Side-chain replacements in a minibinder against an Acidobacteriota phosphatase domain

The surface covered by the binder was made up mostly of loops and mixed charged, polar and nonpolar side chains. It belonged to a tyrosine specific protein phosphatases domain-containing protein from an Acidobacteriota bacterium. All structures and outcomes described here were predicted by a model, and none came from experiment.

Target sequence: MKCDCVLPNLFIGPDPRDEADFEQLQAMKITVILSLQSEDDVNTSEVLSRRKAATQRALTIYNVPVVDFDRADLRRKLRDCVGALDNLLKSGEIVYLHCTAGVSRSPTVAAAFLHWKLGWSIDDALSHVTAVRNCCPDGEVIRCEAAR

Starting binder: MSEVERAAERLRRLIREFVREQGLEEPSEPLRQMIRKAILSGDPGIVEHYIQRFERYAERQRQ

Modelled complex:
């Protein structure tokens, strides 16, 4: 599984699916998984199986569901996503922030966190995230929320 | 052609046929994003996930 380092305590990538993926996260010293997946990404059986795999490795999964391919839902939930991430990082966790492909939702939240919480310019935040991972964060969603 | 590229080409072809079937000139923004995400993922399992999601979406539109 391709996981990319945004900060020493923050990694982004795709959804962990099998035992080997959860073993990889454990070996990377990840302590918390923050999932952005919604019901459109995963079914109940997959969610239960993954929570079991995480629990067996002392990994806690938190979920702030964001509907894939829905810019309006991402805009509505962006503050909540960044707030949840910020709280976890401030509590000393090493966070794996993910969606399904690791291409849009989780990169967008990571960039928004760098911008809103760490004071990076939006251009620097977007440039950093795209430099560490081959992804396509939605900078327009971040700019629109900042204007509000 | 790699496994990822083969799977992504299959997804692209399925979307193109659907767009033509619907009488449209180009795919909607969500479908264009789906193709982009599949290509950028570099993972044939993720591309297959998007193929399955597309097939469910297309079936709902035909009803």
């Amino acid at each position: 599984m391709k996981c990319d380092c945004v900060l020493p305590n923050l990694f982004i990538g795709p959804d962990p699916r099998d035992e080997a993926d959860f073993e990889q996260l454990q070996a990377m010293k990840i302590t918390v998984i923050l999932s952005l997946q919604s019901e459109d990404d995963v079914n109940t059986s997959e969610v239960l199986s993954r929570r079991k795999a995480a629990t067996q490795r002392a990994l806690t999964i938190y979920n702030v569901p964001v509907v894939d391919f829905d810019r309006a839902d991402l805009r509505r939930k962006l503050r909540d996503c960044v707030g949840a991430l910020d709280n976890l990082l401030k509590s000393g966790e090493i966070v794996y922030l993910h969606c399904t492909a690791g291409v849009s939702r989780s990169p967008t939240v990571a960039a928004a966190f760098l911008h809103w919480k760490l004071g990076w310019s939006i251009d620097d935040a977007l440039s950093h995230v795209t430099a560490v991972r081959n992804c396509c964060p939605d900078g327009e969603v971040i700019r629109c929320e900042a204007a509000r | 052609m790699s496994e990822v590229e083969r799977a992504a080409e299959r997804l692209r072809r399925l979307i193109r046929e659907f767009v033509r079937e619907q009488g449209l000139e180009e795919p909607s923004e969500p479908l264009r994003q789906m193709i982009r995400k599949a290509i950028l993922s570099g993972d044939p399992g993720i591309v297959e996930h998007y193929i399955q999601r597309f097939e469910r979406y297309a079936e709902r539109q035909r009803q």

The starting design, a helical minibinder of 63 residues, could not be placed on the target with confidence. Each mutant was built on and compared with the baseline, meaning the best design up to that point.

Arg36 to Tyr, in the binder's second helix, was predicted to impair binding. Neither design had a reliable pose, so the cost of trading a flexible cation for an aromatic ring could not be traced to any contact.

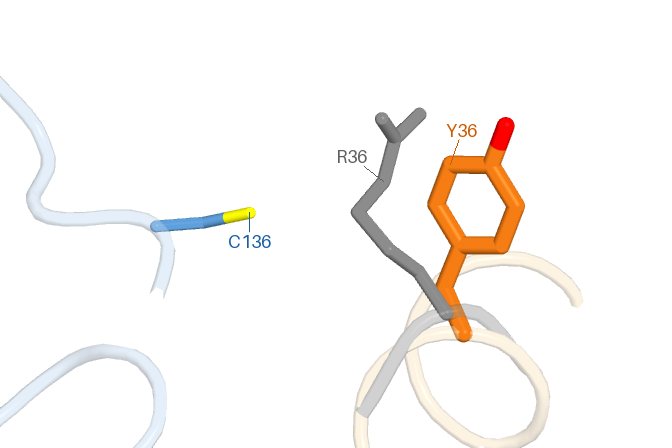
Arg36 to Tyr near target Cys136, with the old side chain in gray, the new one in orange and target residues in blue. Here and below, any dashes link polar atoms that lie close in one sampled model; the description keeps to bonds found in a majority of the models.

Gln33 to Glu, also in the second helix, made the binder more likely to bind, by the model. The complex now had a well-defined pose, with Glu33 lying against target Phe69. Because the two side chains are similar in size, the added negative charge was the probable cause. This mutant became the baseline.

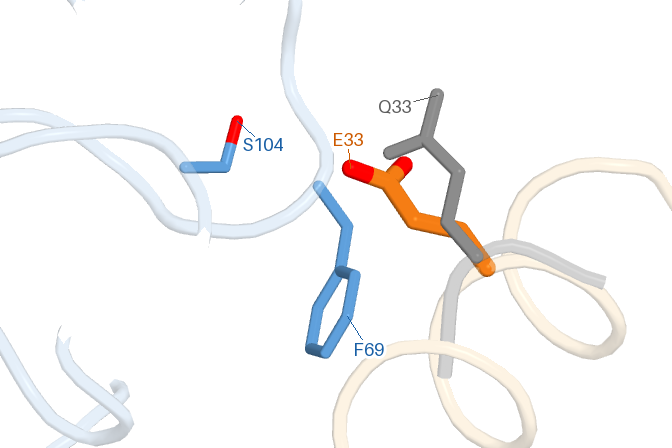
Gln33 to Glu with target Phe69 and Ser104.

With His49 to Ser, in the third helix, predicted affinity fell. The histidine had rested on target Asp41 and Thr100, whereas the mutant could not be placed reliably. Serine was probably too short to cover the same surface.

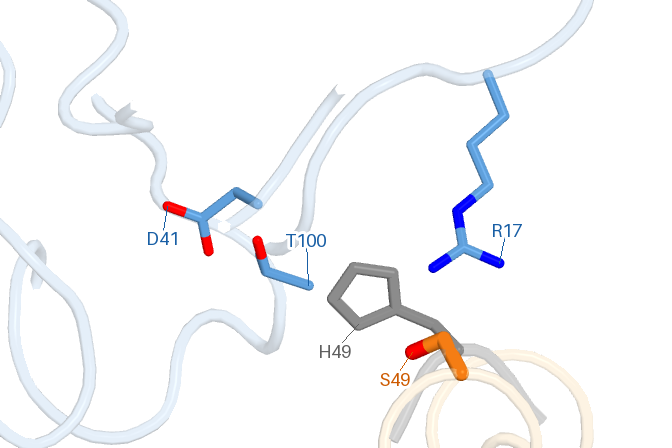
His49 to Ser with target Arg17, Asp41 and Thr100.

Lys37 to Gln, in the second helix, gave a poorer predicted binder. Lys37 had formed a salt bridge with target Asp68 while lying along Phe69 and Val103. With the neutral amide the pose became uncertain, suggesting that this baseline relied on the charge pair.

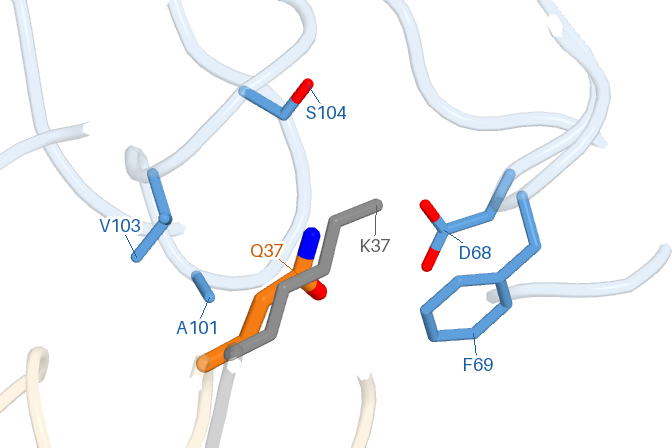
Lys37 to Gln with target Asp68, Phe69, Ala101, Val103 and Ser104.

The next mutant combined Lys37 to Gln with Tyr50 to Phe and Arg53 to Lys, both in the third helix, and predicted affinity rose. Gln37 hydrogen-bonded to target Asp68 and kept the contacts with Phe69 and Val103. Phe50, lacking the tyrosine hydroxyl, still sat against Phe69 and Ala101. Arg53 had formed salt bridges with target Asp41 and Asp68; Lys53 paired with Asp40 instead, retaining a hydrogen bond to that residue's backbone and contact with Phe69. Elsewhere, binder Arg36 met target Cys136, and binder His49 left Asp41 and Thr100.

Since Gln37 alone had been unfavorable, its effect evidently depended on the accompanying replacements, whose contributions could not be separated. All three were carried forward.

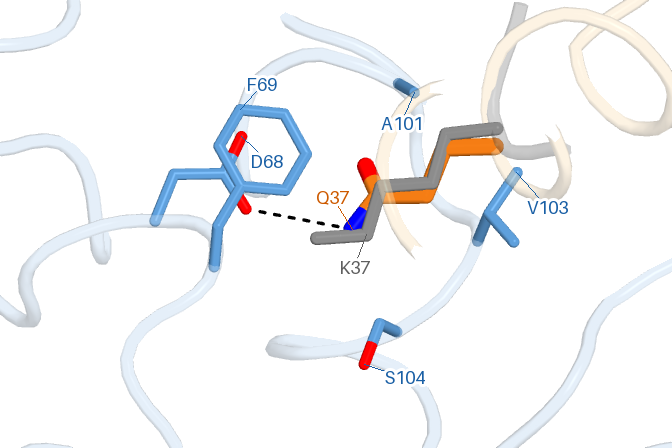
Lys37 to Gln in the triple mutant, with target Asp68, Phe69, Ala101, Val103 and Ser104.

Glu33 to Met and Gln37 to Lys, together with Ile46 to Asp in the third helix, left the binder far less likely to bind, by the model. No dependable pose remained. The mutant gave up the acid beside target Phe69 and the amide bonded to Asp68, and it put a charge where Ile46 had made a nonpolar contact with Ala101. Any of these could have contributed.

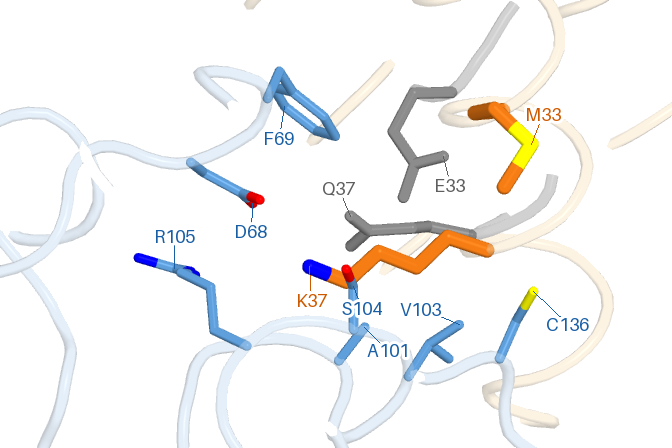
Gln37 to Lys and Glu33 to Met, laid onto the earlier design's pose, with target Asp68, Phe69, Ala101, Val103, Ser104, Arg105 and Cys136.

Pro30 to Glu, early in the second helix, was predicted to impair binding severely. Proline had only grazed target Phe69, and glutamate made fuller contact. However, binder Gln37 lost its hydrogen bond to Asp68, and binder Leu40 lost contact with Cys135. The rigid proline may have helped set the position of the helix.

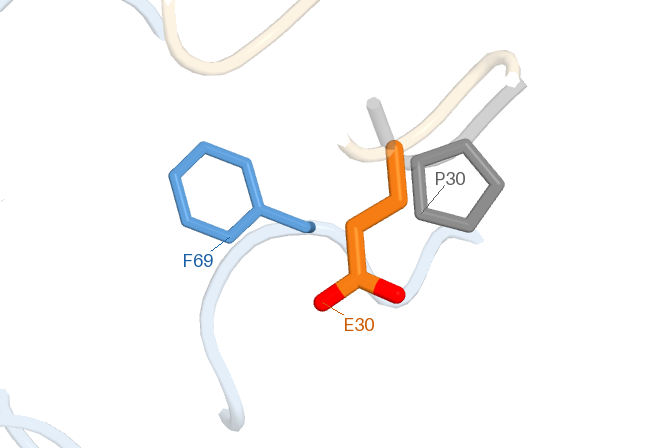
Pro30 to Glu with target Phe69.

Leu40 to Ile, later in that helix, left predicted affinity essentially unchanged. Both isomers lay against target Val103 and Cys135, and isoleucine also reached Asn134. The patch appeared to accept either aliphatic shape, and the baseline kept leucine.

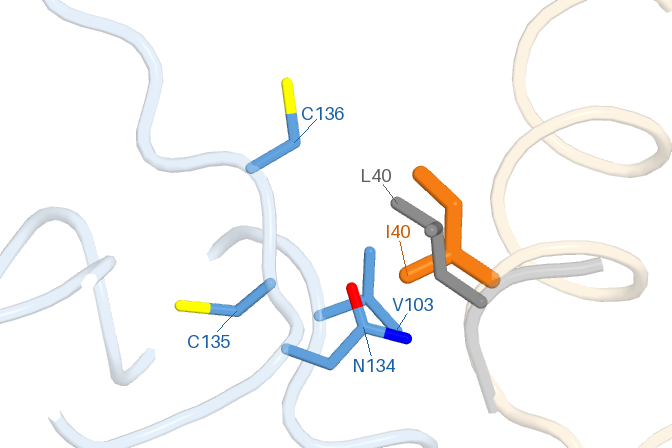
Leu40 to Ile with target Val103, Asn134, Cys135 and Cys136.

Lys53 to Ile produced a much poorer predicted binder, for which the model found no convincing pose. Lysine had engaged both the carboxylate and the backbone of target Asp40 while leaning on Phe69. A short, branched hydrocarbon can supply neither polar interaction, which probably explained the loss.

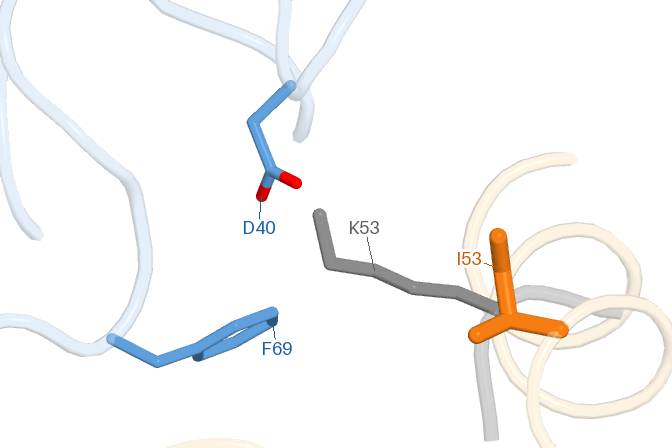
Lys53 to Ile, laid onto the earlier design's pose, with target Asp40 and Phe69.

Gln37 to Glu was about as likely to bind as the baseline, by the model. The hydrogen bond to target Asp68 gave way to a close approach of like charges, while packing against Phe69 and Val103 persisted. That packing may have mattered more here than the polar tip, although the contacts did not explain why the repulsion cost so little. Gln37 was retained.

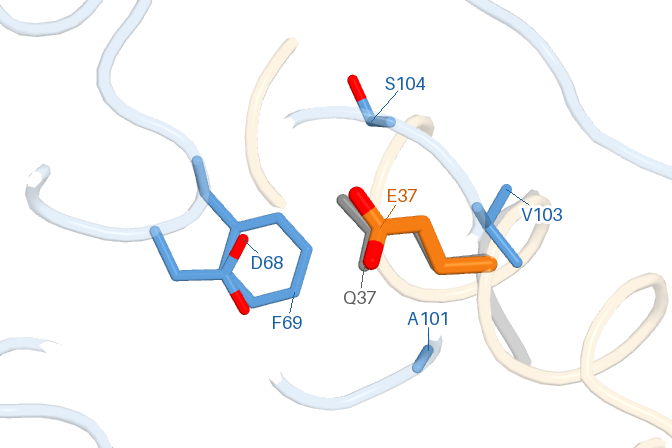
Gln37 to Glu with target Asp68, Phe69, Ala101, Val103 and Ser104.

After Val4 to Ala, in the first helix, predicted affinity rose sharply. Neither residue touched the target consistently, so the interface offered no explanation. Alanine favors helices more than valine does and may have steadied the binder's fold. The replacement entered the baseline.

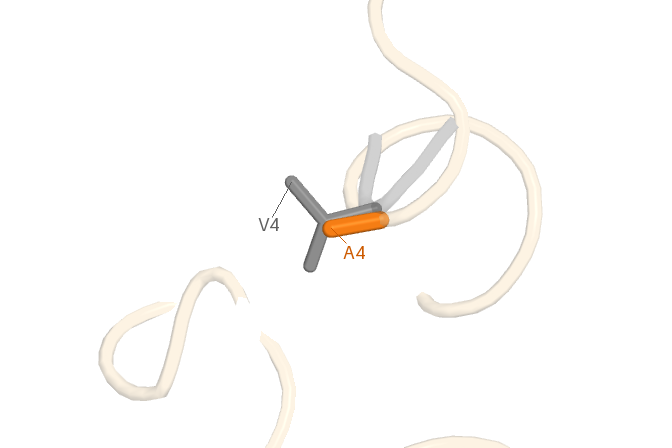
Val4 to Ala, with no target residue close enough to be drawn.

Arg36 to Thr was predicted to improve binding. Threonine kept the contact with target Cys136, and binder Glu29, in the same helix, gained a salt bridge with target Arg71. Given the earlier result with tyrosine, a compact side chain may have let the helix settle more favorably. This mutant became the baseline.

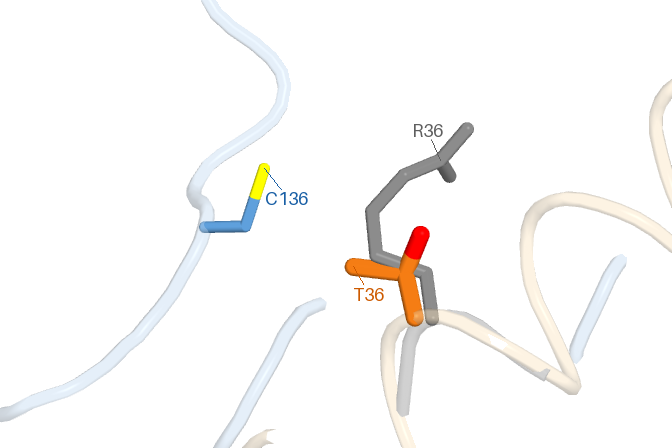
Arg36 to Thr with target Cys136.

Predicted affinity fell steeply with Glu33 to Arg. In this baseline, Glu33 lay against target Phe69 and hydrogen-bonded to Ser104. Arginine lost both contacts and, although it formed a salt bridge with Asp138, pressed against the like-charged target Arg71, on which binder Glu29 no longer packed. Together with the glutamine and methionine variants, this suggested a preference for an acid at position 33.

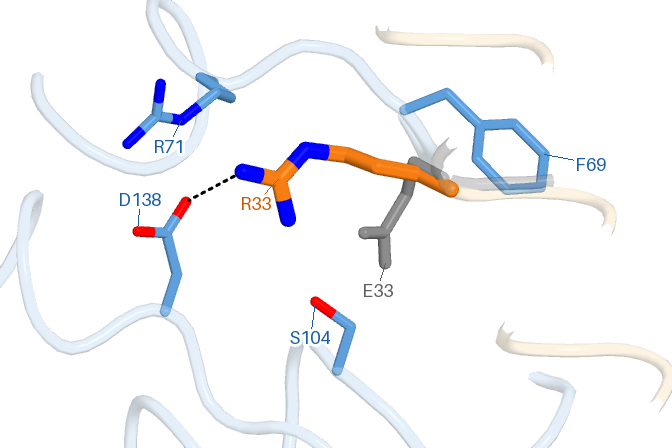
Glu33 to Arg with target Phe69, Arg71, Ser104 and Asp138.

Phe50 to Met made the binder much less likely to bind, by the model. The phenyl ring had rested against target Phe69 and Ala101, whereas methionine only brushed Ala101. Hydrophobicity alone seemed insufficient without a broad, rigid ring.

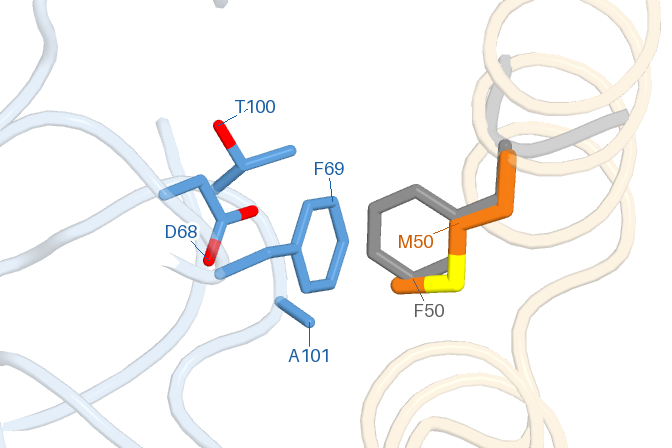
Phe50 to Met with target Asp68, Phe69, Thr100 and Ala101.

A mutant carrying Pro30 to Lys, Leu40 to Ile and Phe50 to Tyr was a far poorer predicted binder. Lys30 contacted target Phe69 more fully than proline had, Ile40 kept Val103 but exchanged Cys135 for Asn134 and Cys136, and Tyr50 preserved the contacts with Phe69 and Ala101. Along the second helix, Glu29 stopped packing on target Arg71, and Glu33 and Gln37 lost their hydrogen bonds to Ser104 and Asp68. The resemblance to Pro30 to Glu made removal of proline a plausible cause, but this mutant did not isolate it.

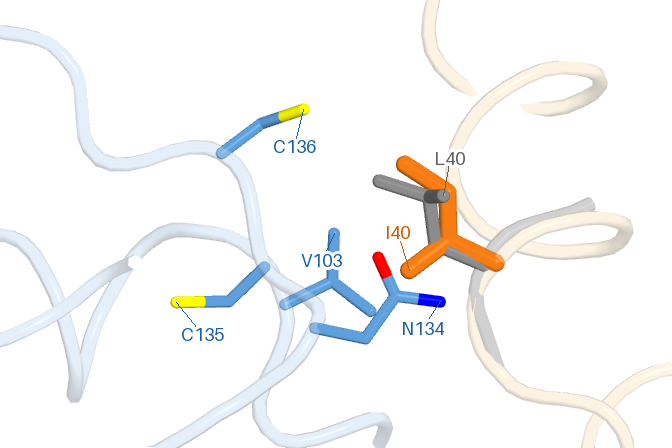
Leu40 to Ile in the triple mutant, with target Val103, Asn134, Cys135 and Cys136.

Met34 to Val, in the second helix, was predicted to impair binding. Both side chains touched target Phe69, so the contacts did not account for the difference. The shorter, branched valine may have fitted the ring less closely or weakened the helix.

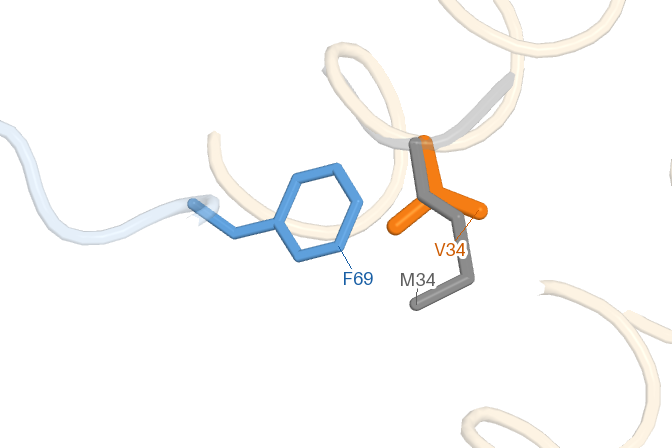
Met34 to Val with target Phe69.

The best design overall carried Val4 to Ala, Gln33 to Glu, Arg36 to Thr, Lys37 to Gln, Tyr50 to Phe and Arg53 to Lys. It was a far better predicted binder than the starting design, and its interface was modelled with confidence.

Final binder: MSEAERAAERLRRLIREFVREQGLEEPSEPLREMITQAILSGDPGIVEHFIQKFERYAERQRQ

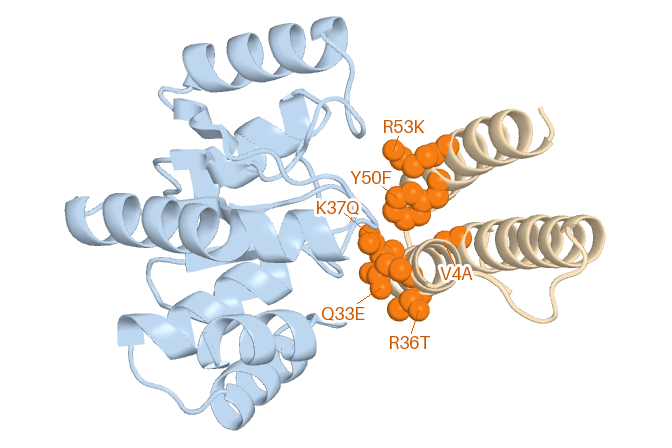
The final complex, with the target in pale blue, the binder in pale orange and side chains that differ from the start as orange spheres.

The predictions favored a binder that surrounded target Phe69 using its second and third helices, with an aromatic ring at position 50, methionine at 34 and the side chains at 33, 37 and 53. Around this core, they favored an acid at 33 for target Ser104, lysine at 53 for Asp40, leucine or isoleucine at 40 for Val103 and Cys135, and a compact threonine at 36 for Cys136. Position 37, beside Asp68, accepted glutamine or glutamate once Phe50 and Lys53 were present. Binder Ile46 covered target Thr100 and Ala101, while binder Glu29 and Asp43 paired with target Arg71 and Arg17, although none of these positions was tested alone. Proline at 30 and, away from the interface, alanine at 4 were also preferred. The predictions disfavored a positive charge at 33, a hydrocarbon at 53, loss of the ring at 50, valine at 34 and charged replacements for Pro30.